Designing a nanobody against a bacterial toxin-antitoxin protein

The target is the cytotoxic translational repressor of a bacterial toxin-antitoxin stability system.

Target sequence: MSKRDITFTKQAAKTLLKMPANSARTIRGKIDQLATDPASLANNVTELKGSDYSRLRVGDWRVIFTIDLVVLAIIEIGPRGGVYD

Starting nanobody, numbered sequentially rather than by an antibody scheme: QWQLVESGGGLVQAGGSLRLSCTASGFTFSGAIFGWYRQTAGNEREWVAFIDDDDDPEYADSVKGRFTISRDNAKNTVYLQMNSLKPEDTAVYYCAALELGRFGDAHWGQGTPVTVSS

In silico complex, binder last:
């Protein structure tokens, strides 16, 4: 299967770079999986009501994204318990 | 081919100052986020400071008020001015770069060691 192009907002990129390396590696792996086969992560994905945004759960982290057939756009990354829950 | 080369590390007494430099080549310097990280033996790299493409700096709490990050687009260089150094600042310091709008690992330099003696 072809993998979608992945883009990051400035906020998402900075958050990924600030987190511990193990957490960052795990999140990057899930983002790659999401870009290739989003159905494989369906149990960890919630569509956010009233928007094009979806939320991916990765341990204590949440990834806000949009996705179509060509592009996976990473909008925001943040810890659980924030506005993303 | 991205290249980041750190320099300026060395041995300094507590309370002293040191300026690290990171010279970049092989990419568009002005369109990247640059960061400084440090690592001690047996630990993961920890973030120290960022400077983004709008020249907005951010700092880890442990270095605020003591360290200053800056960039010089004409020289393709990022600096870390480290003042009021403490023994706990002893580490290998790494420069990193990330182009906005692309997925991938940050590009890393080879590191420059800093030792702060008491």

All structures and binding effects here are computed, not measured, and may be mistaken.

Are F to W at position 50, D to Q at 52 and E to A at 58, made together in the binder's CDR2, predicted to raise affinity? No, predicted affinity falls sharply. In the starting design, F50 lies against target K14 and K18, D52 forms salt bridges with target K10 and K14, and E58 pairs with target K18. The variant cannot be placed reliably. Removing negative charge opposite these lysines is a plausible cause, but the larger ring could also contribute.

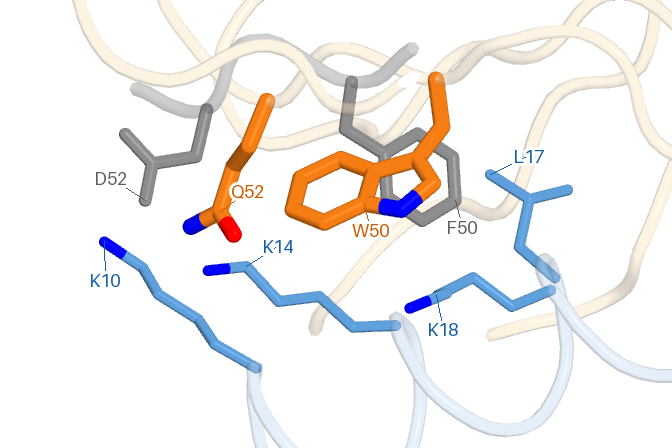
F to W at 50 and D to Q at 52, with old side chains gray, new ones orange, and target K10, K14, L17 and K18 blue. These views use one predicted model apiece and draw its polar contacts as dashes; only those that persist from model to model count as bonds in the text.

How do G to T at position 101, R to G at 102 and A to L at 106 look for binding? Promising: modelled binding improves, and this CDR3 variant becomes the running best. The old residues only graze the target. Now T101 rests on target T7, while binder G102 and L100 form backbone hydrogen bonds with target I6 and F8, respectively. Binder L106 only brushes target L17. The loop appears to pair with the target's strand, though no single substitution can take the credit.

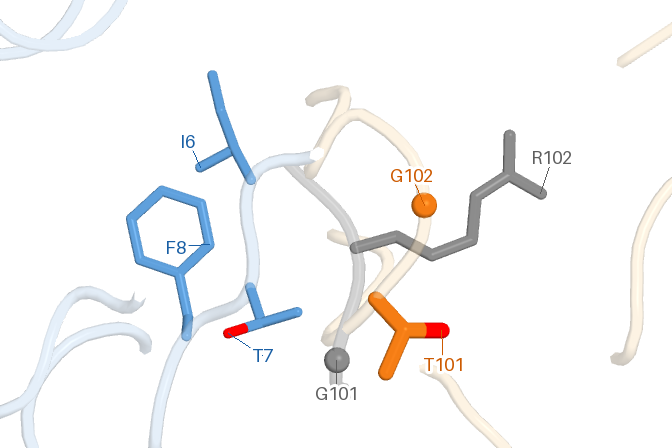
G to T at 101 and R to G at 102, beside target I6, T7 and F8.

Do D to R at position 52, D to N at 53 and F to L at 103 weaken predicted binding? Yes, greatly. In the running best, D52 pairs with target K14, D53 pairs with target K10, and the F103 backbone hydrogen-bonds to target R28. No dependable complex emerges for the variant. Reversing one charge and erasing another beside lysines probably hurts, although this round cannot separate the substitutions.

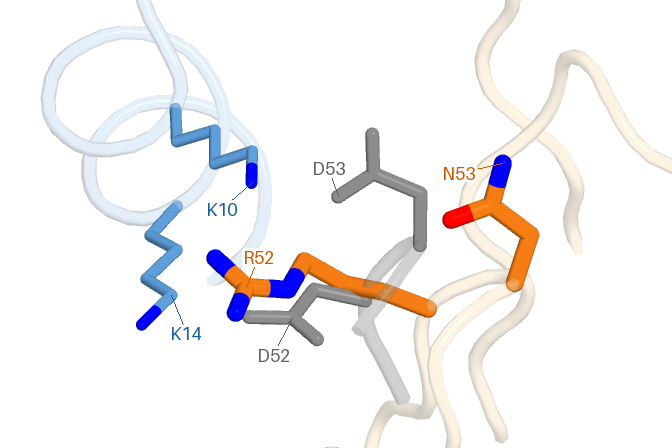
D to R at 52 and D to N at 53, beside target K10 and K14.

Does the variant with I to P at position 33 lose affinity in the model? No, it gains a great deal of predicted affinity and becomes the running best. In CDR1, I33 contacts target K14 and L17, whereas proline keeps only L17. Elsewhere, binder Y37 gains a hydrogen bond to the target M19 backbone, R45 settles against target A21 and D54 against target K10, while D52 loses its salt bridge to target K14. Proline restricts the backbone, which may help the whole binder sit more favorably.

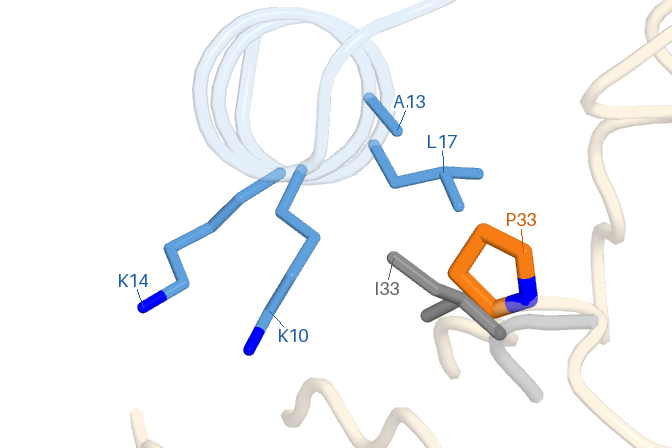
I to P at 33, with target K10, A13, K14 and L17.

Does the variant with A to K at position 96, F to Y at 103 and D to S at 105 gain or lose predicted affinity? It loses heavily. Beforehand, binder A96 grazes target L17, while the F103 backbone and the D105 carboxylate engage target R28. Afterward, the binding arrangement is uncertain. Losing that salt bridge or putting a lysine near a hydrophobic residue could each be responsible.

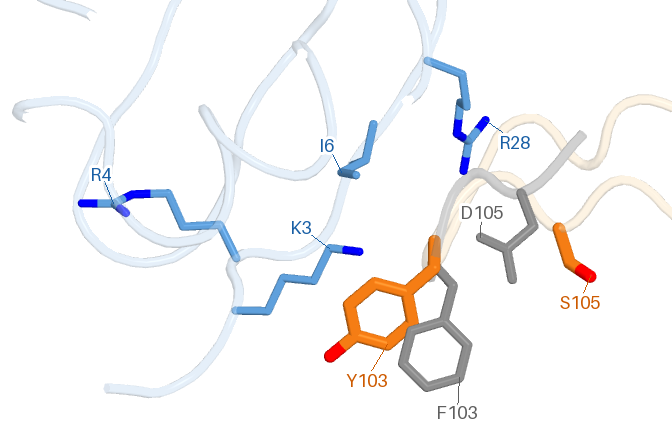
F to Y at 103 and D to S at 105, with target K3, R4, I6 and R28.

Is F to W at position 34 expected to be a gain-of-affinity substitution? No, it greatly reduces computed affinity. Binder F34 hardly reaches target L17, and tryptophan makes no lasting contact. Binder P33 and Y37 gain some packing, but the Y37 bond to target M19 disappears, along with R45's contact with target A21 and F50's with target L17. The larger ring seems to act indirectly, by shifting other residues.

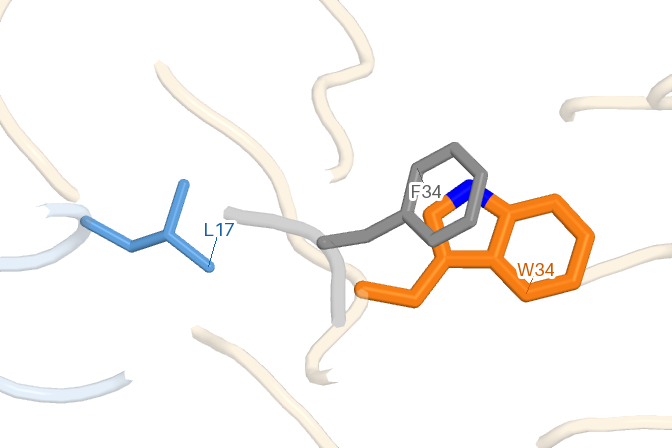
F to W at 34, with target L17.

How does L to F at position 98 look for binding? Poor; predicted binding deteriorates badly. Binder L98 nestles among target F8, A13, L16 and L17. Phenylalanine keeps the helix contacts but loses F8. Binder P33 also leaves target L17, and Y37 loses its bond to target M19, although D52 regains its salt bridge to target K14. This hydrophobic patch apparently suits a branched leucine better than a broad, flat ring.

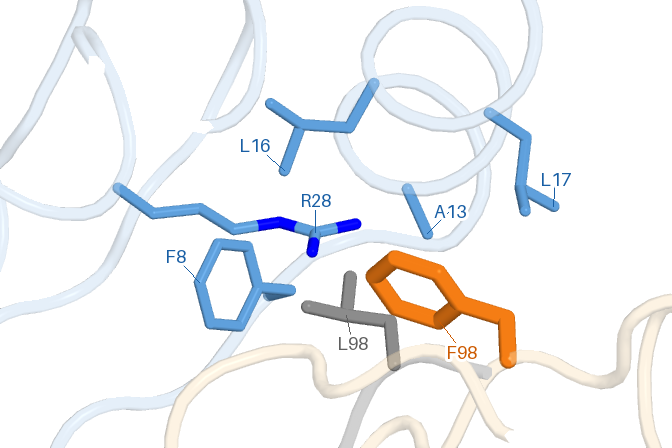
L to F at 98, among target F8, A13, L16, L17 and R28.

Do F to L at position 34, G to Y at 35 and D to Y at 52 weaken modelled binding? Yes, by a wide margin. Binder F34 and G35 only skim target L17, and D52 has no stable contact in the running best. The variant has no trustworthy placement, so contacts do not explain the loss. A tyrosine in place of glycine might crowd the interface, but that remains a guess.

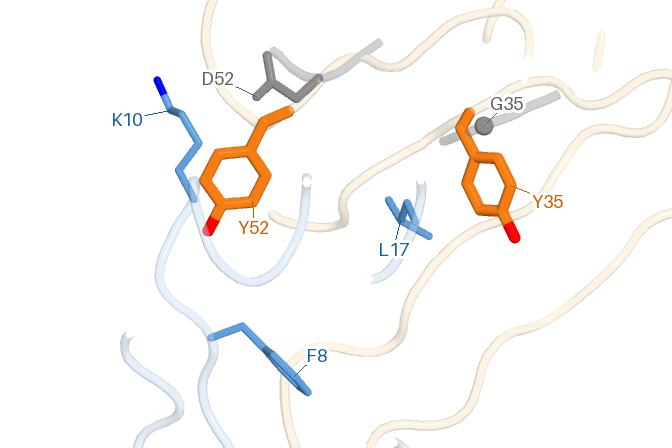
D to Y at 52 and G to Y at 35, with target F8, K10 and L17.

Does the variant with E to F at position 58 lose predicted affinity? Yes, much of it is lost. Binder E58 lies against target K14 and forms salt bridges with both K14 and K18. With phenylalanine, the model finds no convincing way to dock. Because this substitution comes alone, it suggests that the lysines need a negative partner here, which an aromatic ring cannot supply.

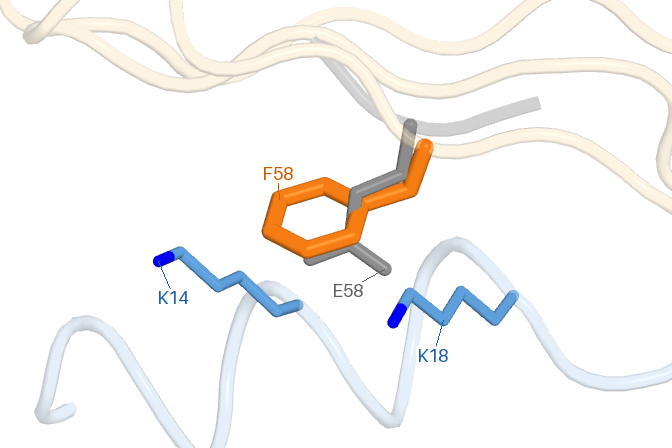
E to F at 58, beside target K14 and K18.

Does the variant with L to T at position 98 gain or lose affinity? It is predicted to lose a great deal. Leucine's contacts with target F8, A13, L16 and L17 give way to an unreliable complex. Threonine is shorter and more polar, and probably leaves the patch poorly covered. Together with the phenylalanine result, this points to a need for both hydrophobicity and a particular shape.

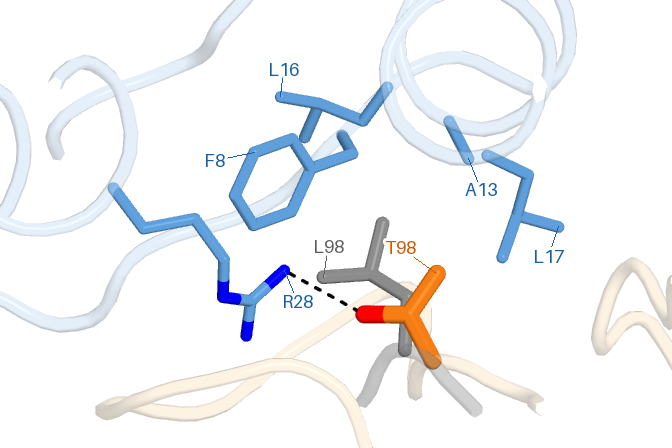
L to T at 98, among target F8, A13, L16, L17 and R28.

Is F to R at position 103 a gain-of-affinity substitution in the model? Yes, predicted affinity improves, and the variant becomes the running best. The F103 backbone hydrogen-bonds to target R28, whereas arginine lacks that bond and sits near another positive charge, target K3. These contacts do not explain the gain. Arginine may simply tolerate solvent exposure better than phenylalanine.

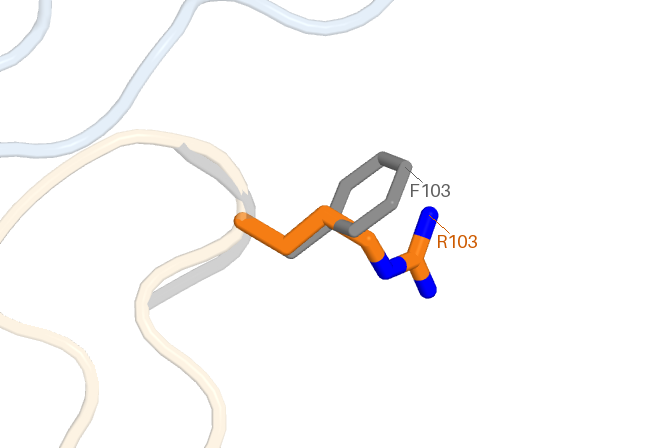
F to R at 103, with no target residue close enough to draw.

How does G to W at position 104 look for binding? Poor; computed binding is far weaker. The G104 backbone hydrogen-bonds to target R28. Tryptophan trades that bond for packing against target F8, L16 and R28. Meanwhile, binder Y37 and W47 lose their bonds to the backbone of target M19 and L17, and R45 loses its packing against target A21. The added bulk may lever the nanobody's framework away.

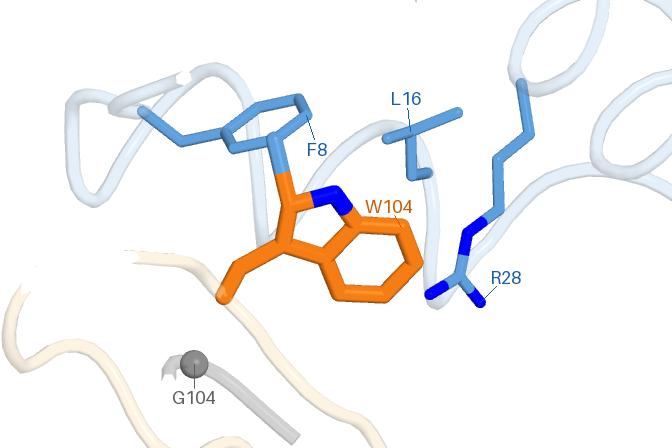
G to W at 104, with the old binder laid onto the new pose beside target F8, L16 and R28.

Does G to T at position 104 weaken predicted binding? Yes, severely. Threonine keeps the backbone bond to target R28 and adds packing against target I6, F8, R28 and I31. Yet binder Y37 loses its bond to target M19, and E44 loses those to target A21 and N22. Both replacements for glycine gain local contacts at the framework's expense, suggesting that this position needs glycine's small size or backbone freedom.

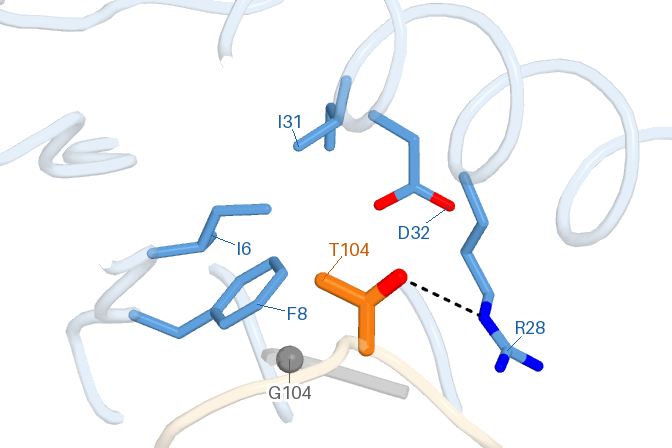
G to T at 104, among target I6, F8, R28, I31 and D32.

Does the variant with D to G at position 55 lose affinity? No, predicted affinity is roughly preserved, and the running best stays as it is, with D55. The aspartate forms a salt bridge with target K14, while glycine makes no persistent contact. That bridge appears dispensable, perhaps because binder E58 also pairs with the same lysine.

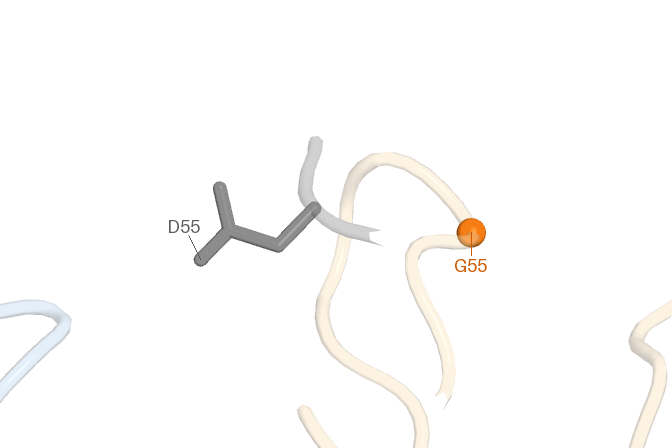
D to G at 55, with the old binder laid onto the new pose and no target residue close enough to draw.

Does the variant with P to N at position 33, D to G at 55 and E to T at 99 gain or lose affinity? It loses substantially in the prediction. Proline's packing against target L17 becomes a light touch on A13 and L17, the D55 salt bridge goes, and either residue at 99 only grazes target F8. Binder E44 and W47 lose hydrogen bonds to the target backbone. Since the change at 55 is neutral alone, suspicion falls on 33, 99 or the combination.

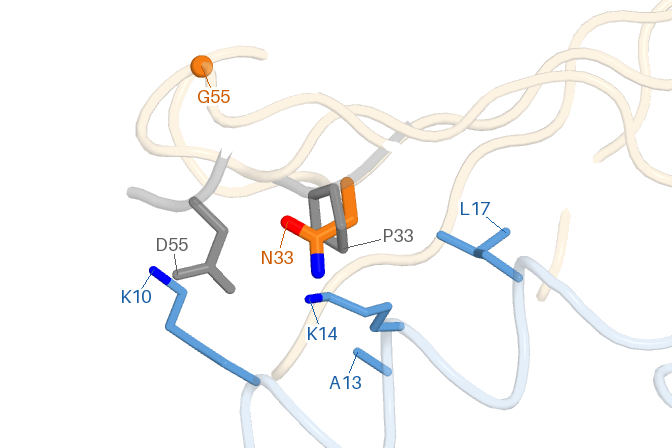
P to N at 33 and D to G at 55, with target K10, A13, K14 and L17.

Is L to V at position 106 predicted to be a gain-of-affinity substitution? No, modelled affinity drops steeply. Leucine leans on target R28, whereas the shorter valine contacts target L17 instead. Binder Y37 loses its bond to target M19, and E44 loses its bond to target A21 and its packing against N22. Reach seems to matter here as well as hydrophobicity.

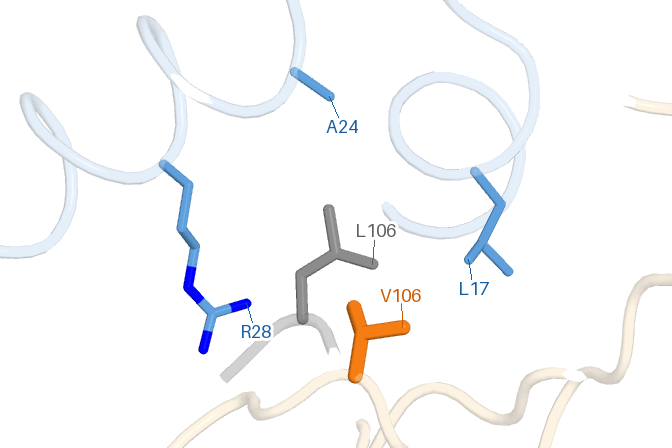
L to V at 106, with target L17, A24 and R28.

How does P to N at position 33 look for binding on its own? Poor; predicted binding deteriorates greatly. Where proline presses against target L17, asparagine only skims A13 and L17. Binder D53 gains a salt bridge to target K10, but E44 loses its bonds to target A21 and N22, and D55 parts from target K14. This substitution alone could therefore account for the loss in the earlier combined round.

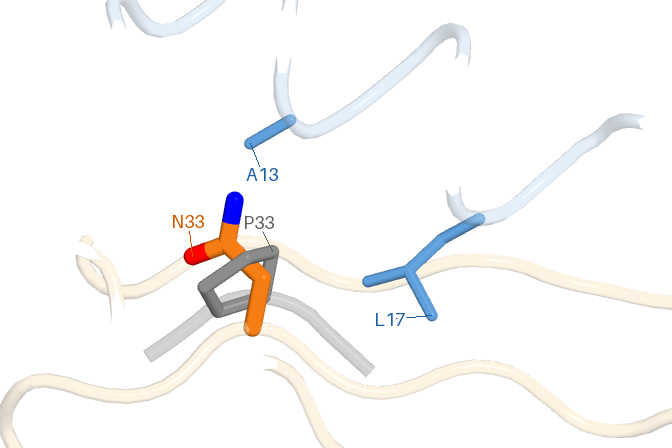
P to N at 33, beside target A13 and L17.

Does P to A at position 33 weaken computed binding? Yes, though less than asparagine does. Alanine scarcely reaches proline's partner, target L17. Binder D53 again pairs with target K10, but Y37 and E44 lose their bonds to the backbone of target M19, A21 and N22. Proline outperforms isoleucine, asparagine and alanine, which suggests that its compact, rigid ring matters more than nonpolar character alone.

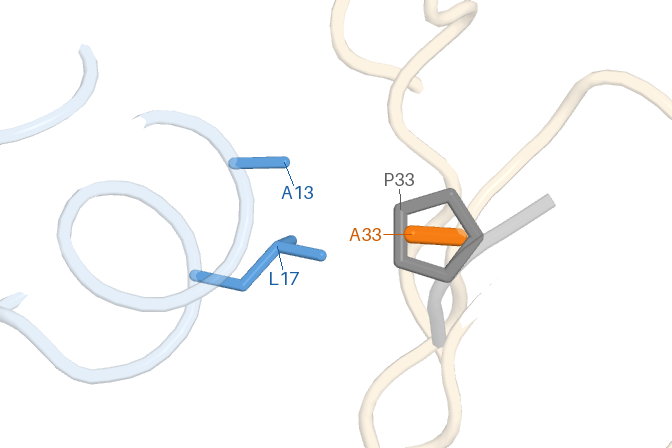
P to A at 33, beside target A13 and L17.

The overall best design carries I to P at 33, G to T at 101, R to G at 102, F to R at 103 and A to L at 106. It is predicted to bind far better than the start, with a confidently modelled interface.

Final sequence: QWQLVESGGGLVQAGGSLRLSCTASGFTFSGAPFGWYRQTAGNEREWVAFIDDDDDPEYADSVKGRFTISRDNAKNTVYLQMNSLKPEDTAVYYCAALELTGRGDLHWGQGTPVTVSS

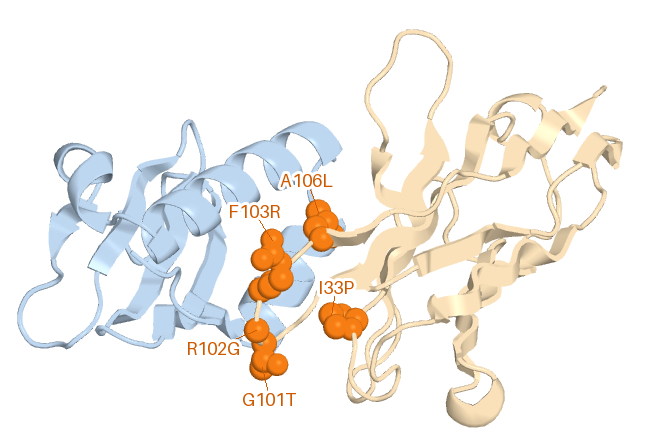
The whole final complex, with the target pale blue, the binder pale orange and side chains that differ from the start as orange spheres.

The predictions favor a binder that covers the target's hydrophobic patch at F8, A13, L16 and L17 with closely fitting side chains: leucine at 98 and proline at 33, with F50 alongside. They favor acidic residues facing target K10, K14 and K18, most clearly glutamate at 58, whereas D55 is dispensable. In CDR3, they favor backbone pairing with target I6 and F8, seen with T101 and G102, along with arginine over phenylalanine at 103. Target R28 is met by glycine at 104, aspartate at 105 and leucine at 106.

The favored designs also keep binder Y37, E44, R45 and W47 against the target stretch from L17 to N22. These framework positions are never substituted, but their contacts repeatedly slip when predicted binding falls. The predictions argue against stripping out the CDR2 acids, enlarging 34 or 104, shortening 106, or replacing P33 or L98, and against any extra local packing that costs the framework its hydrogen bonds.